The target is a VOC family protein from Weeksellaceae, possibly a single domain of it.

Target sequence: MITDIIAKLPMRQKGLTLNFYKKLGFTVFGNEFDNYLMLQRDNLQLHFFEFKNLVPDENYGQIYIRTTSIEDLFNTFIENKVAIHPNGHLAEKIWGQKEFSILDPDSNLITFGETLN

Starting antibody Fv, numbered sequentially along each chain: VH: EVQLQESGPSLVKPSQTLSLTCSVTGDSISTGFWSWIRKFPGNKLEYMGYIDYRGGTFYHPSLKSRISITRDTSKNQYYLQLNSVTTEDTATYYCASEMEIVWGAGTTVTVSS VL: DIVLTQSPATLSVTPGDSVSLSCRASQSVRIALHWYQQKSHESPRLLIKYAKFRDSGIPSRFSGSGSGTDFTLSINSVETEDFGMYFCQQIFTDLRTFGGGTKLEIK

Backbone model:
């Protein structure tokens, strides 16, 4: 039985990544490693591996995060000064999701979505 | 806190190329979206286009044949080039961060003989 | 192109008055609309983002409302520092567009 799937995204600087994801409500958990970062929120985990020579232009790291309260999440992110992707503002999509997107410091694309009813 | 500053000539002759530099501090242009906007005499604002973190560009359709937006991530600068200017290109030019929704101070460019 | 129509073009008021500025879009822009203030010889200052969220440091007398095609910027108890130009901007399409502006001036 498979029990979990966890995204591992690249980061150039651990401190920058940590500061960004704290604004999204993530916290550090587990053991500390110099070149690896483990974050959690709402029983979800995100991991980051160090990639100092990452070229952000060439980073296609992406995750999709489902939520049951996307408007509250969007409002909270705006209040916490999280920048919204200029072409990823909160909107209903033809594939039946209400979504918005953000870019992290390394240009990983994080999309949040809630199923329309 | 991101800050943007435009620099370049204040006077350009008709048919020449207008070249402006936006210098960015407090954020890296290797992420996000970076734009040029101009304000004509009479307070009309026109969005000219953007360059994104992948080097992809969008240009106003009426400017597409003569506009170029480029960047140099090592200098944290991005650039506007507008070819074949006329007196109708006289405006105050602004650079802006689309992510942070912050504008530069603006630079006034006059196109005149 | 999405056309934004601002009304009135000019609004003359006395300090202490409360006012509402209108921005109408030619098609729905959902919540993708910003409000700016621009005083003479200054760059535009963001007031309201995404129709209703005040930017950091903006006084609470400014508020925004609306979605779709009809948007309103409200200023409760206008102060002398509030006189100037007000623009709306839609960011729903790659071709961002601006309204023609409303001049708020002293009566």
């Amino acid at each position: 039985m498979i029990t979990d799937i966890i995204a591992k995204l690249p980061m150039r600087q651990k401190g920058l990544t940590l500061n960004f994801y704290k604004k999204l409500g993530f916290t550090v958990f587990g053991n500390e490693f110099d070149n690896y970062l483990m974050l959690q929120r709402d029983n979800l985990q995100l991991h980051f591996f160090e990639f100092k020579n990452l070229v952000p232009d060439e980073n296609y790291g992406q995750i999709y995060i489902r939520t049951t309260s996307i408007e509250d999440l969007f409002n909270t992110f705006i209040e916490n000064k999280v920048a919204i992707h200029p072409n990823g503002h909160l909107a209903e999509k033809i594939w039946g999701q209400k979504e918005f997107s953000i870019l992290d410091p390394d240009s990983n694309l994080i999309t949040f979505g809630e199923t329309l009813n | 806190e991101v800050q943007l500053q435009e620099s370049g000539p204040s006077l350009v002759k008709p048919s020449q190329t207008l070249s402006l530099t936006c210098s960015v501090t407090g954020d890296s242009i290797s992420t996000g979206f970076w734009s040029w906007i101009r304000k004509f005499p009479g307070n009309k604002l026109e969005y000219m286009g953007y360059i994104d973190y992948r080097g992809g560009t969008f240009y106003h359709p009426s400017l597409k044949s003569r506009i170029s937006i480029t960047r140099d991530t090592s200098k944290n600068q991005y650039y506007l080039q507008l070819n074949s200017v006329t007196t109708e290109d006289t405006a105050t030019y602004y650079c802006a961060s689309e992510m942070e929704i912050v504008w530069g101070a603006g630079t006034t460019v006059t196109v005149s003989s | 192109d999405i056309v934004l129509t601002q009304s009135p073009a000019t609004l003359s008021v006395t300090p202490g008055d409360s006012v509402s500025l209108s921005c109408r879009a030619s098609q729905s822009v959902r919540i993708a609309l910003h409000w700016y203030q621009q005083k003479s010889h200054e760059s535009p200052r963001l007031l309201i983002k995404y129709a209703k969220f005040r930017d950091s440091g903006i006084p609470s007398r400014f508020s925004g409302s609306g979605s779709g095609t009809d948007f309103t910027l409200s200023i409760n108890s206008v102060e002398t520092e509030d006189f100037g130009m007000y623009f709306c901007q839609q960011i729903f399409t790659d071709l961002r567009t601006f309204g023609g502006g409303t001049k708020l001036e002293i009566k």

Every structure here was computed, and every effect reflects a model's assessment of the interface rather than a measurement.

The light I91V substitution, in CDR-L3, was predicted to stabilize the complex. Isoleucine had only grazed target P86 and H89, whereas valine packed against H89 and formed a backbone hydrogen bond to it. Removing one carbon may have let the loop settle closer to the target. This mutant became the parent, the design on which further substitutions were made.

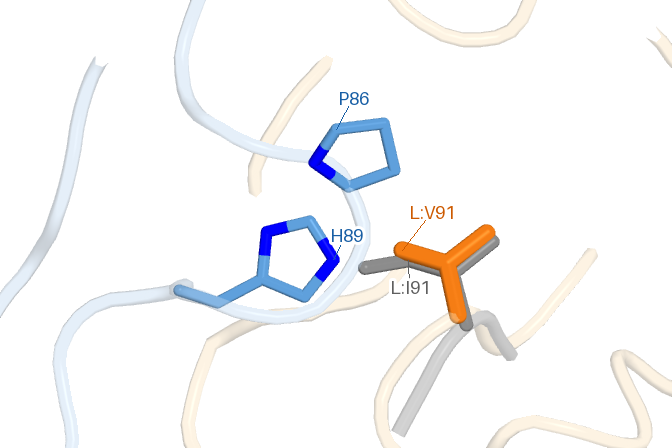
Light I91V beside target P86 and H89, with the old side chain gray, the new one orange and target residues blue. The close-ups each come from a single predicted structure, whose polar contacts are dashed; some don't hold up in repeat predictions, and the text doesn't count them.

With heavy F33L, in CDR-H1, predicted binding was sharply reduced. Phenylalanine had rested on target H85 and P86, but leucine reached only P86, and light D94 lost its hydrogen bond to target N87. New contacts from heavy S30 and M99 did not compensate. A flat ring probably covers this histidine and proline better than a branched side chain can. The parent was kept.

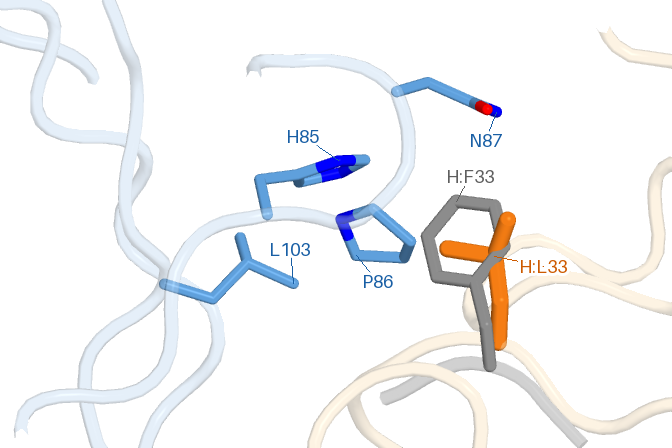
Heavy F33L with target H85, P86, N87 and L103.

Light Y50M, in CDR-L2, was predicted to destabilize the complex severely and was discarded. Tyrosine had packed against target F74, I78, I84 and H89, a largely hydrophobic patch. The mutant could not be placed reliably on the target, so its contacts were unknown, but the result suggested that hydrophobicity alone was not enough here.

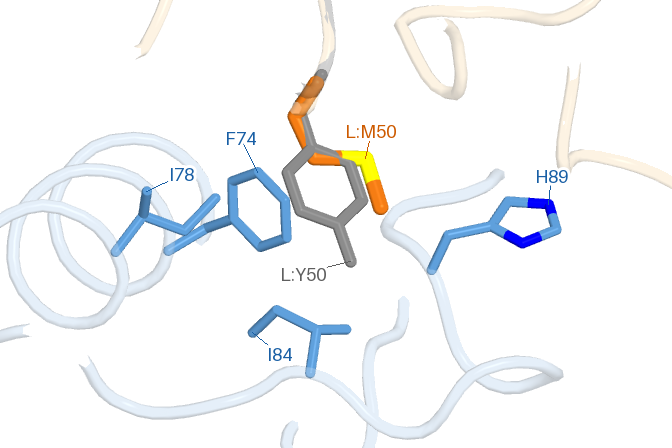
Light Y50M with target F74, I78, I84 and H89.

Predicted binding was reduced by light F53Y, also in CDR-L2, so the parent stood. Both rings lay against target N75 and I78, and tyrosine added a hydrogen bond to N75. The contacts did not explain the loss, a reminder that an extra hydrogen bond need not be a net gain.

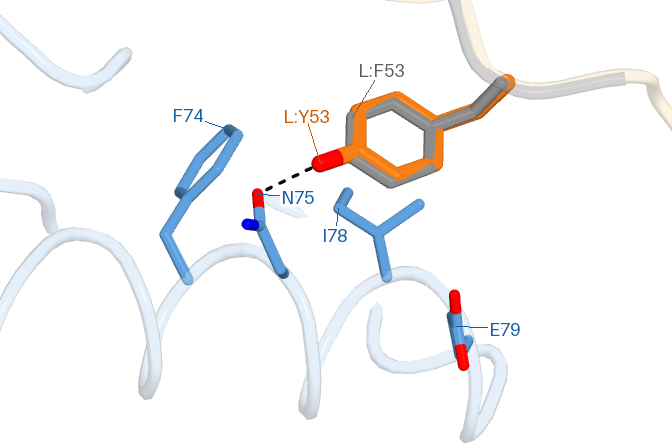
Light F53Y with target F74, N75, I78 and E79.

Light R30E, a charge reversal in CDR-L1, improved predicted binding. Arginine had made only glancing contact with target L90, A91 and E92. Glutamate packed on A91 and hydrogen-bonded to the backbone of E92, while heavy S30 lost contact with target P56. Simple charge pairing would have favored arginine beside E92, so local fit probably mattered more. This mutant became the parent.

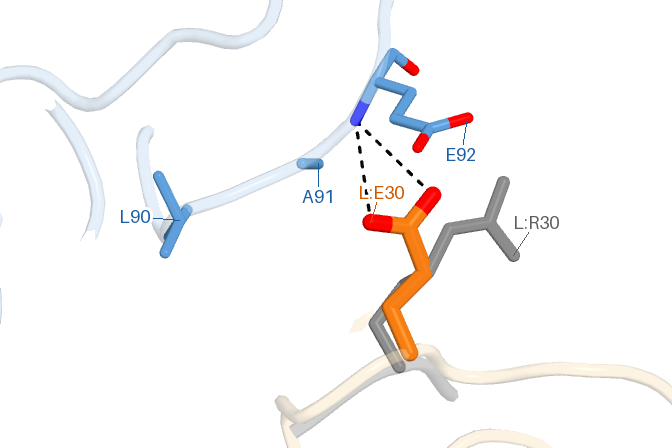
Light R30E with target L90, A91 and E92.

Light K52R, in CDR-L2, left predicted binding essentially unchanged and was not adopted. Lysine had scarcely reached target N75, and arginine formed a hydrogen bond to it. Such a bond may do little more than replace one to water.

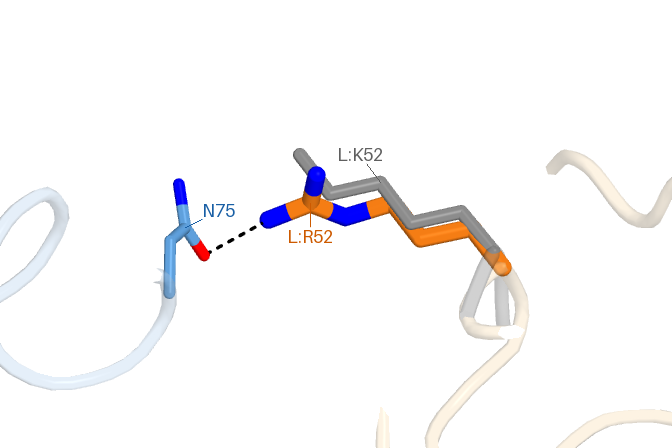
Light K52R with target N75.

For light F92Y, in CDR-L3, predicted binding stayed about level. Phenylalanine had packed on target H89, whereas tyrosine merely brushed target A91. The lost contact seemed dispensable, perhaps because other light residues also covered H89. The parent retained phenylalanine.

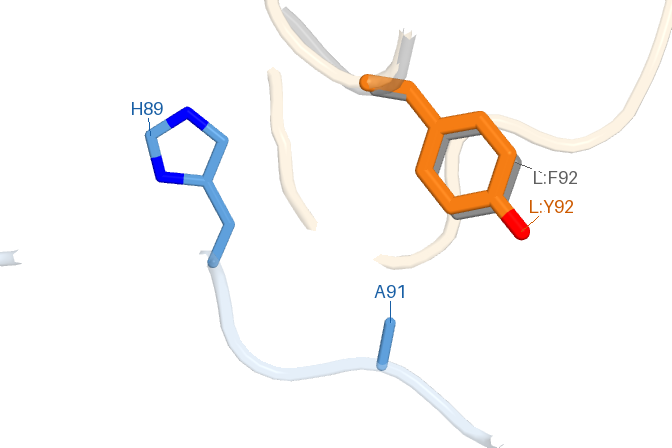
Light F92Y with target H89 and A91.

Heavy R54I, in CDR-H2, was predicted to destabilize the complex greatly. Arginine had packed against target D57 and Y60 and hydrogen-bonded to Y60 and to the backbone of D57 and N59. Isoleucine kept only the packing on D57. Short, uncharged and without a side-chain donor, it was apparently a poor match for this polar site, and it was dropped.

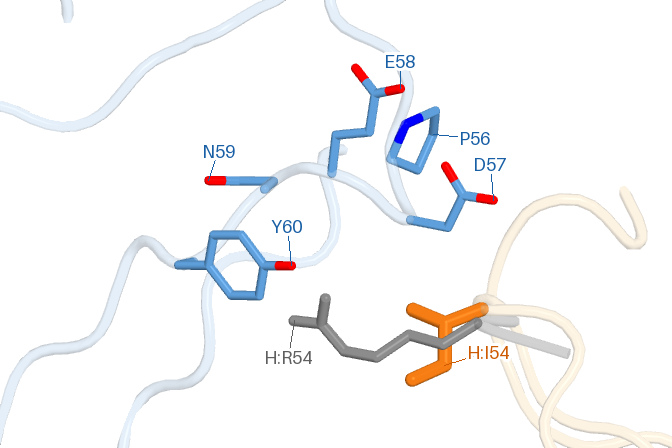
Heavy R54I with target P56, D57, E58, N59 and Y60.

Predicted binding was improved by light D94E, in CDR-L3. Aspartate in the parent and glutamate in the mutant both made only marginal contact with target N87. The substitution kept the charge and added one methylene group, and the contacts offered no reason for the gain. It was carried into the new parent.

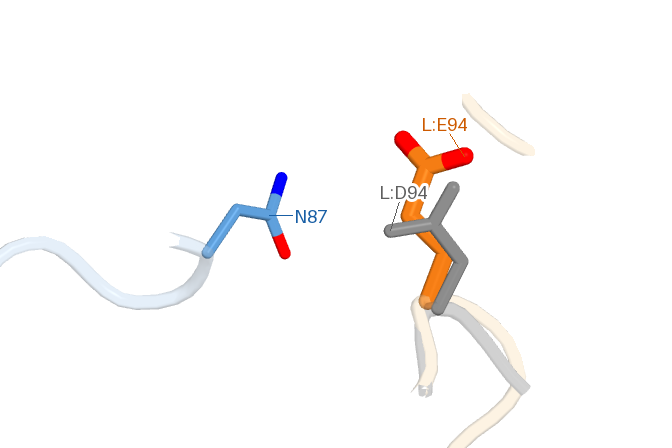
Light D94E with target N87.

Heavy K54 replaced arginine in the R54K mutant, and predicted binding was about the same. Like arginine, lysine packed against target D57 and Y60 and hydrogen-bonded to the N59 backbone, and it also bonded to the D57 backbone. Elsewhere, light E30 no longer sat close to the like charge of target E92. A long, positive hydrogen-bond donor seemed sufficient at position 54. Arginine stayed in the parent.

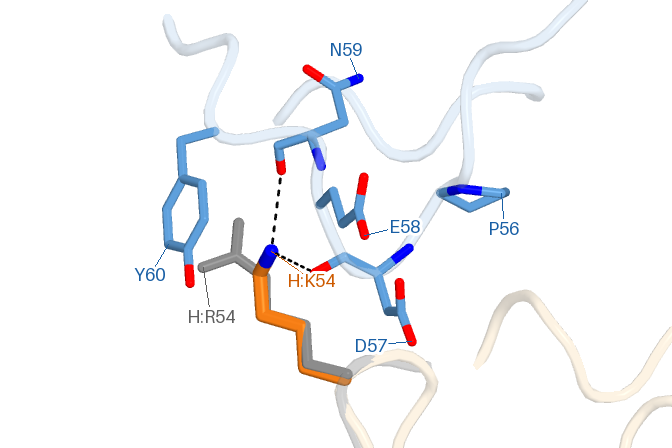
Heavy R54K with target P56, D57, E58, N59 and Y60.

Light I31V, in CDR-L1, had no appreciable effect on predicted binding and was not kept. Isoleucine had packed on target F74, while the shorter valine only skimmed F74 and L90. Close packing from this position probably contributed little.

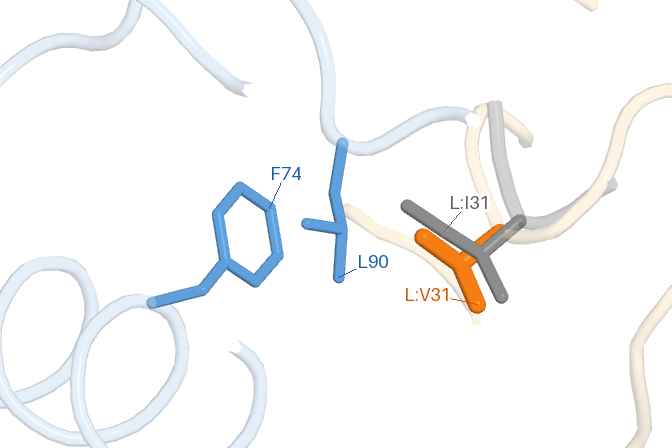
Light I31V with target F74 and L90.

The light R96L mutant, altered in CDR-L3, showed greatly reduced predicted binding. Arginine had hydrogen-bonded to the target P86 backbone and to N87, whereas leucine made no lasting contact. Light E30 again lost its close approach to target E92, but the missing reach and donors of arginine were the likelier cause. The parent was retained.

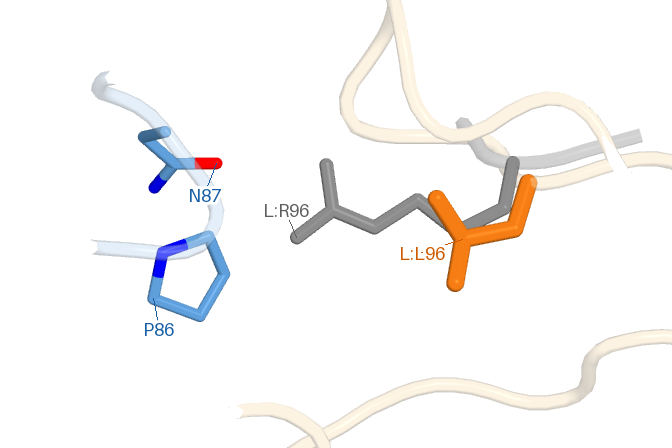
Light R96L with target P86 and N87.

With light E30G, predicted binding was effectively unchanged. Glutamate had packed on target A91 and bonded to the E92 backbone, at the price of lying near that residue's negative charge. Glycine had no persistent contact, and light R96 lost its bond to the target P86 backbone. Glutamate's favorable and unfavorable interactions may have cancelled, and the earlier gain from R30E may have come mostly from removing arginine. The parent kept glutamate.

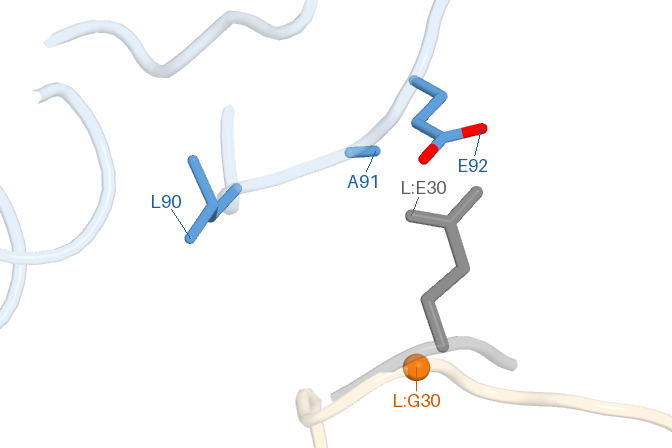
Light E30G with target L90, A91 and E92.

Light Y50F was predicted neither to stabilize nor to destabilize the complex appreciably. Phenylalanine preserved the packing on target F74, I78, I84 and H89 and lost only tyrosine's hydrogen bond to H89. Set beside the methionine mutant, this pointed to the ring as the important feature, with the hydroxyl optional. Tyrosine remained in the parent.

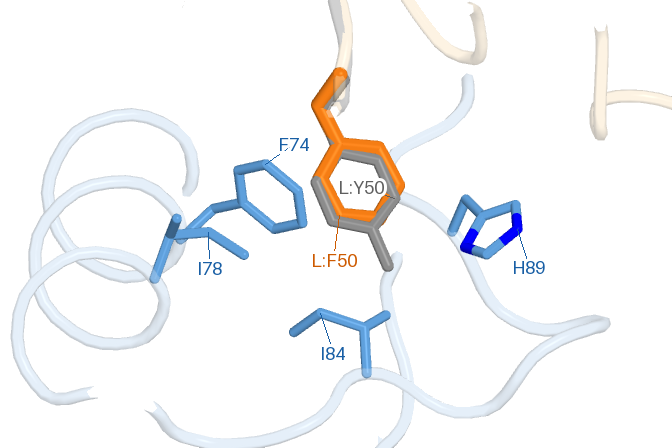
Light Y50F with target F74, I78, I84 and H89.

Light Y50N reduced predicted binding drastically and was set aside. The contacts with target F74, I78, I84 and H89 disappeared, and the antibody was modelled in a different pose, with asparagine against target F29 and bonded to the target G30 backbone. A small polar side chain probably could not hold the hydrophobic patch, consistent with a need for an aromatic ring.

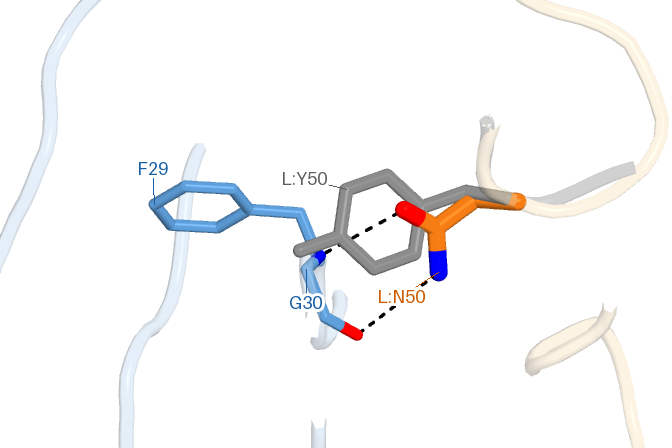
Light Y50N with target F29 and G30, with the parent laid onto the new pose.

Heavy R54F was predicted to destabilize the complex, though less than isoleucine had. Phenylalanine packed against target D57, N59 and Y60 but could not supply arginine's hydrogen bond to the N59 backbone. Across the four residues seen here, broad packing seemed to help, but only the two positive donors sustained full predicted binding. The parent was kept.

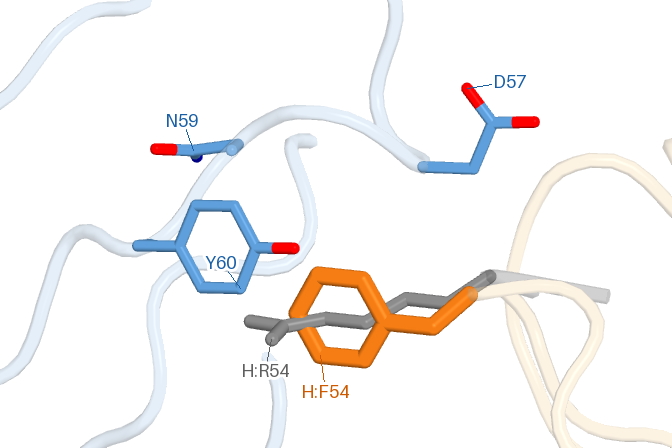
Heavy R54F with target D57, N59 and Y60.

Predicted binding held about steady with light F53W. Tryptophan kept phenylalanine's packing on target N75 and I78, hydrogen-bonded to N75 and extended to target E79. Tyrosine had also bonded to N75 yet fared worse, so that bond did not account for the difference, although tryptophan's wider contact might have. The substitution was not adopted.

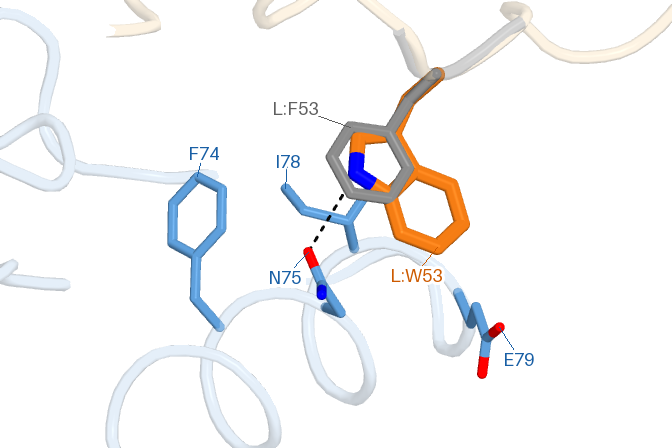
Light F53W with target F74, N75, I78 and E79.

The best design therefore carried light I91V, R30E and D94E. Its interface was modelled with confidence, and its predicted binding was greatly improved over that of the starting antibody.

Final design: VH: EVQLQESGPSLVKPSQTLSLTCSVTGDSISTGFWSWIRKFPGNKLEYMGYIDYRGGTFYHPSLKSRISITRDTSKNQYYLQLNSVTTEDTATYYCASEMEIVWGAGTTVTVSS VL: DIVLTQSPATLSVTPGDSVSLSCRASQSVEIALHWYQQKSHESPRLLIKYAKFRDSGIPSRFSGSGSGTDFTLSINSVETEDFGMYFCQQVFTELRTFGGGTKLEIK

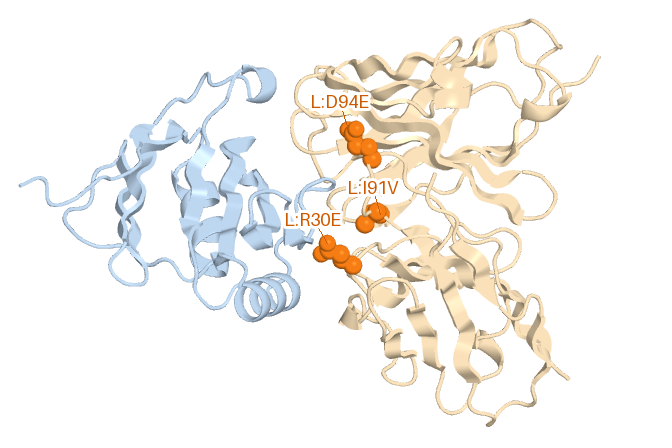
The final complex, with the target pale blue, the antibody pale orange and side chains that differ from the start shown as orange spheres.

For this target, the predictions favored four anchors. Light 50 needed an aromatic ring, tyrosine or phenylalanine, on target F74, I78, I84 and H89. Heavy 33 did much better with phenylalanine than leucine over target H85 and P86. Heavy 54 needed arginine or lysine to meet target D57, N59 and Y60, and light 96 favored arginine, hydrogen-bonded at target P86 and N87. Other contacts, including the salt bridge from heavy R71 to target D57 and the packing of heavy Y53 and M99 on target L103, were present but untested.

Around the anchors, the predictions preferred valine at light 91, glutamate at light 94, and glutamate or glycine over arginine at light 30, while light 31, 52 and 92 tolerated conservative changes. They argued against removing the rings at light 50 and heavy 33, putting hydrophobic residues at heavy 54 or light 96, and using tyrosine at light 53. Adding hydrogen bonds to target N75 brought no predicted benefit.